The target is heme oxygenase (biliverdin-producing) from Nevskia.

Target sequence: MTLSMGLATRLRSATASLHREVESSPLIATLLRGKLDRAGYCLLLRNLQPIYAALEARLPTLAEDPVIACIFDPMLARLPALEADLVTLQGASWSSLPLQEAAEVYQAHLLQLDAPGLVAHAYVRYLGDLAGGQMLARVVGRALVLDGDQGTAFYAFPSPGAAVLGQRFREGLDRIVLPETALSRIVDEACLGFRWHGDLFRALGVDCDLAQRSPLPLA

Starting minibinder: SESSDRLLEELLDELFEVAKEYRRGPSEETRERIKEILERIRQVFEERGDDYDFPYFRAIEAEILEDD

Predicted complex (target, then binder):
């Protein structure tokens, strides 16, 4: 009974409340009910792009860092698929879509963060993508009447697939060897990551005229 | 495993089709089928160690309970 919880369980427990708050924001609630239109979805992807750009600029350069090595896998990369979806859904000028200040601040933070801090934000983005991507691909594909998997490449993970990659990521989190104070800071940083996502999604919801609506009907 | 991913894809595809049928004409048969599919999806998420608690699934559950 004196064994400490693994980092994966600590992260899940500490962020659960914040994760629910993010999912209940008007923008994300609209997305998850299949009611977000193409313009709103492209604006969402546009504003996620700098987060993945920063993570994917940093993580591979740290692949041999003892902390990053525990969770790094090139198969996790989302940026190329996200940008392909933006090209498919918005067109070549997708980078002209506006960025929220919150996305730029978050990107700047990720570019300065140390290796343990980057683990926190990899958790916030990649484990969520691995866990929810198969469902979101269906929801988005139906809402936007997409042909096959065109426009939802962001949610598709290569072999060995989302289930195996997710299991490896969680096991990797538990292999990280750091002092307790550093592990606690990873957990705090992940909470900060979810709060940043909350701020970003609320701002995008205002841009999409979705603020403070009742839950939308399912598509 | 790839088989776990494939199973979840099949369950999700079926869920969306049965939910569409339910919305066109609610029936006890389609309500029970949705409940069965959601339970199987929950089991897949639990086997993966993933959080089942998606608002989309909760919204479907609420919808079928409100209609009886």
């Amino acid at each position: 009974m004196t064994l400490s919880m693994g980092l994966a369980t600590r992260l899940r427990s500490a962020t659960a409340s914040l994760h629910r708050e993010v999912e209940s924001s008007p923008l994300i609630a609209t997305l998850l009910r299949g009611k977000l239109d193409r313009a709103g979805y492209c604006l969402l992807l546009r504003n996620l792009q700098p987060i993945y750009a920063a993570l994917e600029a940093r993580l591979p350069t740290l692949a041999e860092d003892p902390v990053i090595a525990c969770i790094f896998d090139p198969m996790l990369a989302r940026l190329p698929a996200l940008e392909a979806d933006l090209v498919t859904l918005q067109g070549a000028s997708w980078s002209s879509l506006p960025l929220q200040e919150a996305a730029e601040v978050y990107q700047a933070h990720l570019l300065q963060l140390d290796a343990p801090g980057l683990v926190a934000h990899a958790y916030v983005r990649y484990l969520g993508d691995l866990a929810g991507g198969q469902m979101l691909a269906r929801v988005v594909g139906r809402a936007l009447v997409l042909d096959g998997d065109q426009g939802t490449a962001f949610y598709a993970f290569p072999s060995p697939g989302a289930a195996v990659l997710g299991q490896r990521f969680r096991e990797g989190l538990d292999r990280i060897v750091l002092p307790e104070t550093a592990l606690s800071r990873i957990v705090d940083e992940a909470c900060l990551g979810f709060r940043w996502h909350g701020d970003l999604f609320r701002a995008l919801g205002v841009d999409c005229d979705l603020a403070q609506r009742s839950p939308l009907p399912l598509a | 495993s790839e088989s776990s991913d494939r199973l979840l894809e099949e369950l999700l595809d079926e869920l969306f089709e049965v939910a569409k049928e339910y919305r066109r004409g609610p029936s006890e048969e389609t309500r029970e089928r949705i409940k069965e599919i959601l339970e199987r999806i929950r089991q897949v998420f639990e086997e993966r160690g993933d959080d089942y608690d998606f608002p989309y699934f909760r919204a479907i559950e609420a919808e079928i309970l409100e209609d009886d």

However plausible they seem, all structures and binding effects here are computed, not measured.

## Position 12

Q: What does L12M, in the binder's first helix, do?

A: It scores below the parent, meaning the best design so far, and is dropped. Leu12 lies against target Gln134, Met135 and Arg138, while methionine keeps only the last two. Branched leucine may fit this patch better.

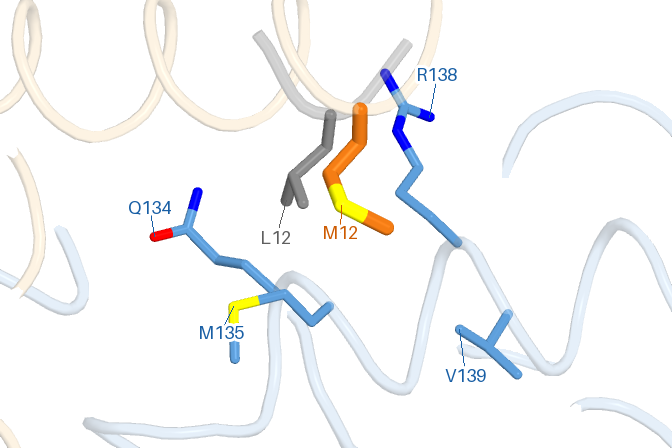
L12M, with the old side chain gray, the new one orange, and target Gln134, Met135, Arg138 and Val139 blue. In every panel, a dashed line is a polar contact in that particular model; the text counts only contacts that most of the models share.

## Position 49

Q: How does the loop swap G49Y fare?

A: It is predicted to be tolerated, without gain, so the parent stays. Glycine only grazes the target, whereas tyrosine rests on target Ala131 and Arg170 and hydrogen-bonds to the Ala131 backbone. The binder shifts and trades contacts elsewhere, perhaps cancelling the benefit.

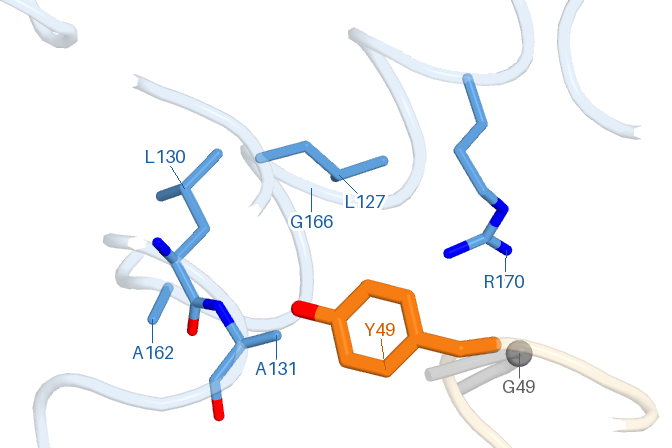
G49Y with target Leu130, Ala131 and Arg170.

## Positions 12 and 16

Q: What comes of L12Y+F16M in helix 1?

A: The calculation disfavors the pair. Tyr12 keeps leucine's partners, but Met16 retains only target Arg142, losing Arg138 and Val139. The missing ring may matter, though either swap could be responsible.

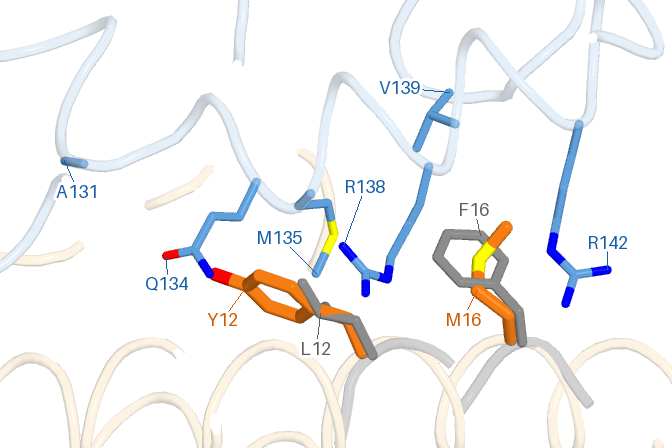
L12Y+F16M with target Met135, Arg138, Val139 and Arg142.

## Positions 16 and 17

Q: And two lysines on that helix, F16K+E17K?

A: This variant is expected to be a weaker binder. Phe16's packing and Glu17's salt bridge to target Arg142 disappear, the binder moves, and neither lysine finds a lasting partner. Positive charges probably suit this arginine-bearing surface poorly.

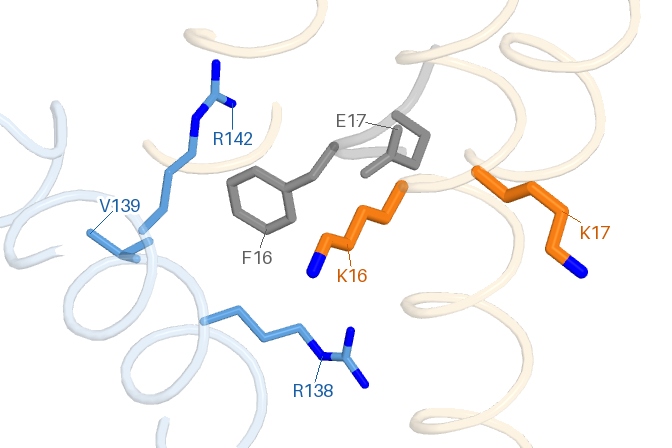
F16K+E17K with target Arg138, Val139 and Arg142.

## Position 23

Q: What happens with R23F, late in helix 1?

A: It scores far below the parent. Phenylalanine still touches target Leu218 but cannot make arginine's hydrogen bond to the target Ala219 backbone. That loss may contribute, though the contacts hardly explain so large a drop.

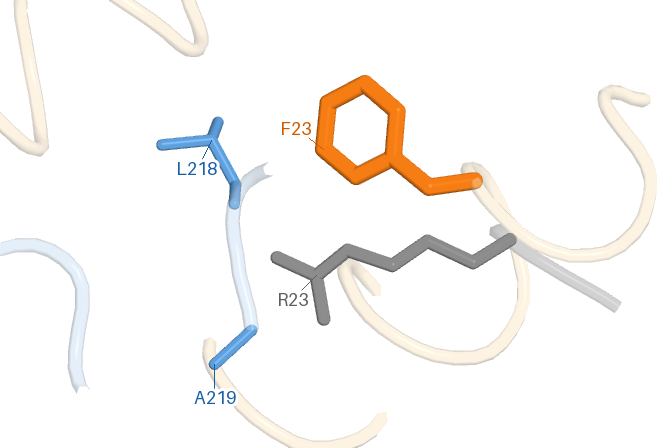
R23F with target Leu218 and Ala219.

## Positions 23 and 48

Q: What if R23E+R48F replaces arginines in helices 1 and 2?

A: The pair is predicted to be severely damaging. In the parent, Arg23 hydrogen-bonds to target Ala219 and Arg48 to target Gln134. The variant cannot be placed reliably, so its contacts are unknown, and neither swap can be singled out.

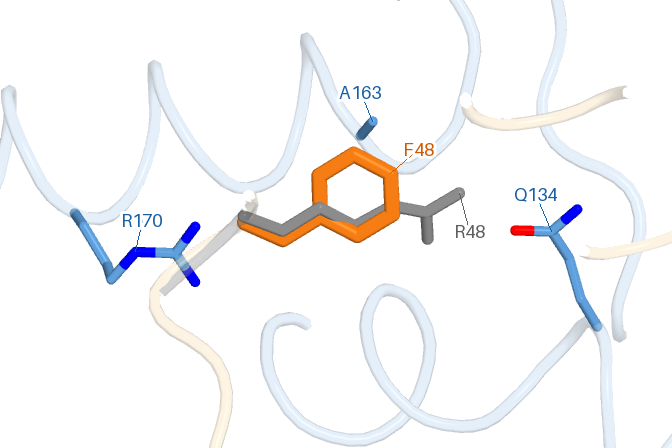
R48F laid onto the parent's pose, with target Gln134, Ala163 and Arg170.

## Positions 1 and 5

Q: How does S1D+D5F, at the binder's N-terminal end, compare?

A: It is strongly disfavored by the calculation, and its placement is uncertain. Ser1 only brushes the target, but Asp5 hydrogen-bonds to the backbone of target Ala162 and Ala163. A phenyl ring cannot do that, making D5F the likelier cause.

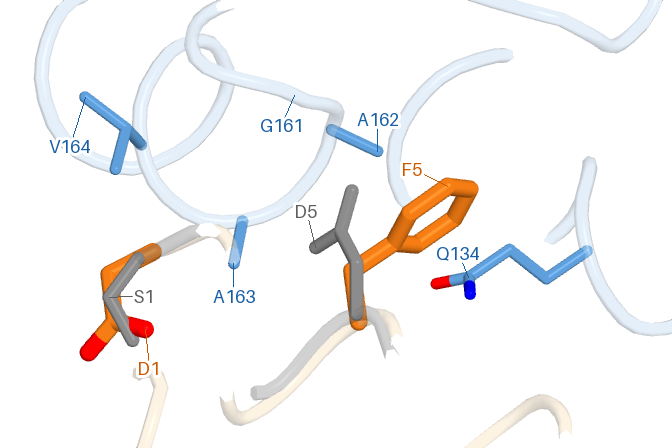
S1D+D5F laid onto the parent's pose, with target Gln134, Ala162 and Ala163.

## Position 59

Q: What does A59Y do in helix 3?

A: It is predicted to be advantageous, and the variant becomes the parent. Alanine scarcely reaches the target. Tyrosine nestles against target Ala29, Leu32, Arg33, Pro215 and Leu216, hydrogen-bonding to the Leu216 backbone as the binder shifts. The ring seems to fill an unused, largely nonpolar site.

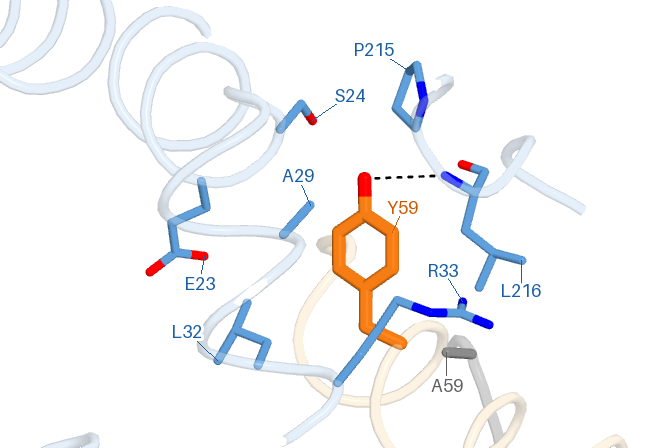
A59Y with target Ala29, Leu32, Arg33, Pro215 and Leu216.

## Positions 51 and 59

Q: Where does D51S+Y59H land?

A: It scores below the new parent and is discarded. Loop residue Asp51 had a salt bridge to target Arg12 that serine cannot form, and His59 holds none of tyrosine's contacts. Either loss could explain the result.

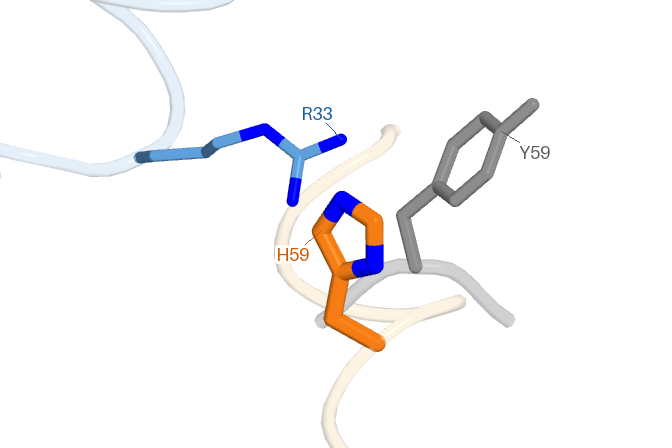
Y59H with target Arg33, the old binder laid onto the new pose.

## Position 48

Q: What about R48M alone, in helix 2?

A: A much weaker binder is expected, with no dependable placement. Arg48 lies against target Ala163 and hydrogen-bonds to target Gln134 and, through its backbone, Arg170. Methionine is also long, so arginine's charged, polar tip probably matters.

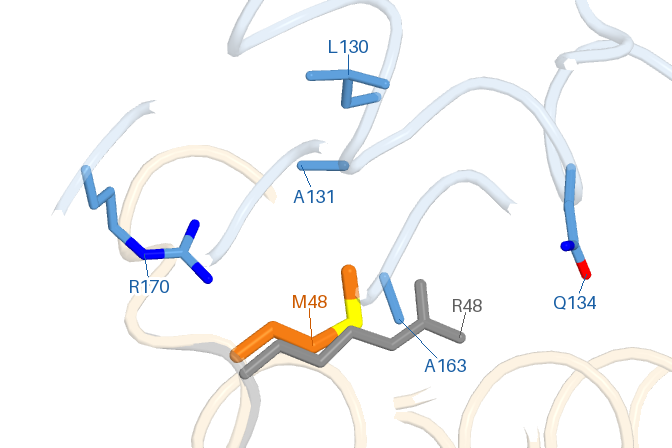
R48M with target Gln134, Ala163 and Arg170.

## Positions 9 and 54

Q: How does E9G+F54Y, in helices 1 and 3, turn out?

A: The calculation favors it, and both swaps carry forward. Phe54 only skimmed target Glu23, while Tyr54 presses on Glu23, Ala131, Gly132 and Met135. Gly9 gives up glutamate's contacts with target Gln134 and its salt bridge to Arg138, but bonds to that arginine through its own backbone. The added packing may outweigh the losses, though neither swap is tested alone.

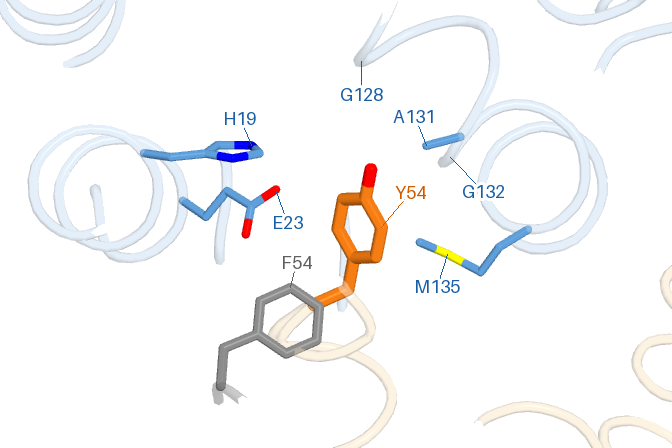
F54Y with target Glu23, Ala131, Gly132 and Met135, the old binder laid onto the new pose.

## Positions 20 and 52

Q: What follows from K20D+Y52N?

A: This variant scores above the parent and replaces it. In helix 1, Lys20 had no stable partner, whereas Asp20 forms a salt bridge with target Arg142 as binder Glu17 loses its own. Loop position 52 has no lasting contact before or after, so the charge reversal is the likelier, though unproven, cause.

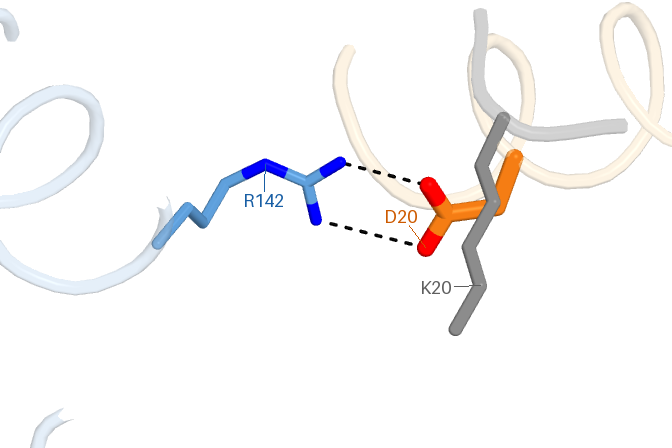
K20D with target Arg142.

## Position 51

Q: Does the loop swap D51N change anything?

A: It scores about level with the parent and is not kept. Asp51 only grazes target Arg12 in this parent, and asparagine likewise just brushes Arg12 and Ala16, so there may be little to lose.

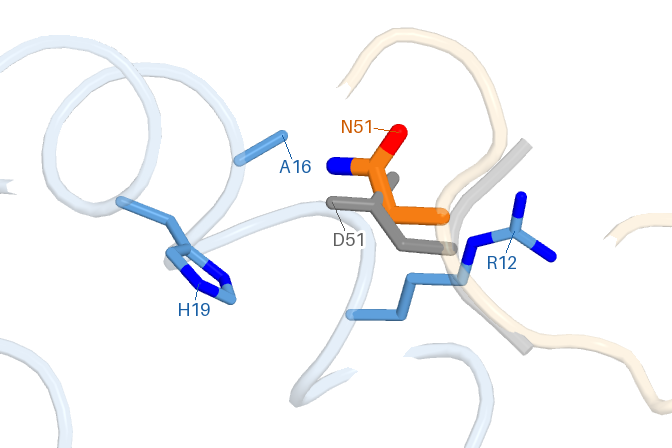
D51N with target Arg12, Ala16 and His19.

## Positions 60 and 63

Q: What is the effect of I60V+E63G in helix 3?

A: The variant is expected to be a stronger binder and becomes the parent. Val60 keeps isoleucine's contact with target Met135 and exchanges Val139 for Leu32. Gly63 loses salt bridges to target Arg33 and Lys35. Meanwhile, binder Tyr56 and Arg58 gain hydrogen bonds to the target backbone at Gly132 and Pro217. Smaller side chains may let the helix settle better, but the swaps' effects cannot be separated.

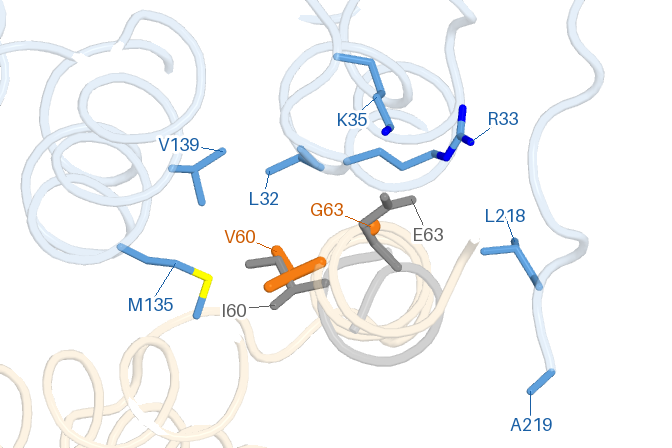
I60V+E63G with target Leu32, Arg33, Lys35, Met135 and Val139.

## Positions 12 and 51

Q: How does L12Q+D51N fare?

A: It is predicted to be highly damaging, and the parent stays. Gln12 hydrogen-bonds to the target Met135 backbone but loses leucine's packing on Arg138. Asn51 forfeits the salt bridge to target Arg12 and hydrogen bond to His19 that Asp51 now makes. D51N was tolerated earlier, which points toward L12Q, but Asp51 was less engaged then, so both may contribute.

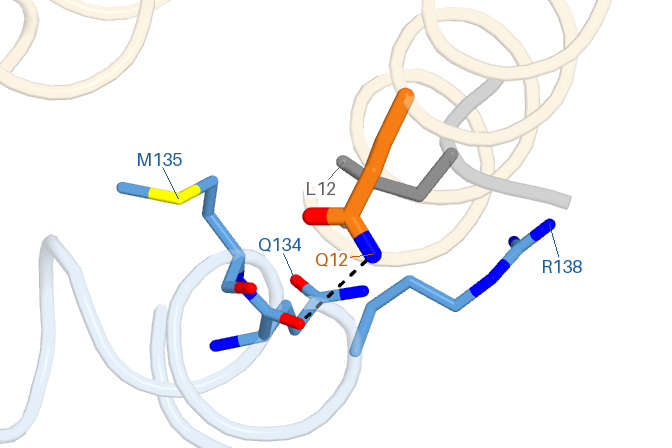
L12Q with target Gln134, Met135 and Arg138.

## What the target wants

The best design combines A59Y, E9G+F54Y, K20D+Y52N and I60V+E63G. It scores far above the start, and its interface is predicted with confidence.

Final sequence: SESSDRLLGELLDELFEVADEYRRGPSEETRERIKEILERIRQVFEERGDDNDYPYFRYVEAGILEDD

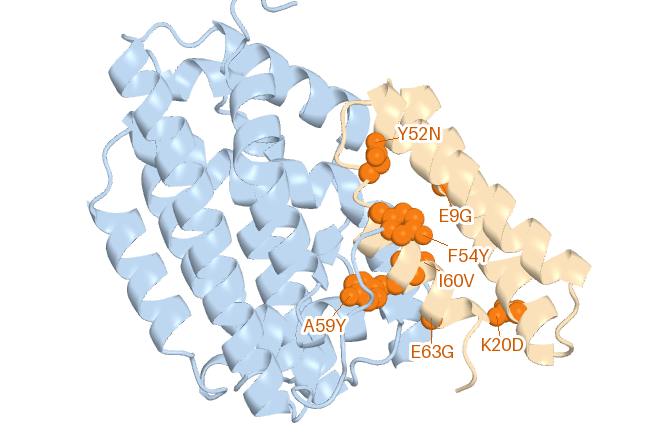
The final complex, with the target pale blue, the binder pale orange and side chains that differ from the start as orange spheres.

Along helix 1, the predictions favor Asp5 bonding to the target backbone at Ala162 and Ala163, nonpolar Leu12 and Phe16 against the target's Gln134 to Arg142 stretch, and acidic Asp13 and Asp20 facing target Arg138 and Arg142. Mid-chain, they favor keeping Arg48, with Asp50 and Asp51 paired to target Arg170 and Arg12.

On helix 3, they favor a large aromatic, Tyr59, beside target Leu32 and Pro215, the only gain traced to a single swap. Binder Tyr56, Phe57 and Val60 cover target Met135, while Tyr54 is no longer among the steady contacts.

The predictions argue against replacing Leu12, Arg48 or Tyr59, and against phenylalanine at position 23. Paired swaps also caution against losing Asp5 or Phe16, or placing lysines opposite the target's arginines.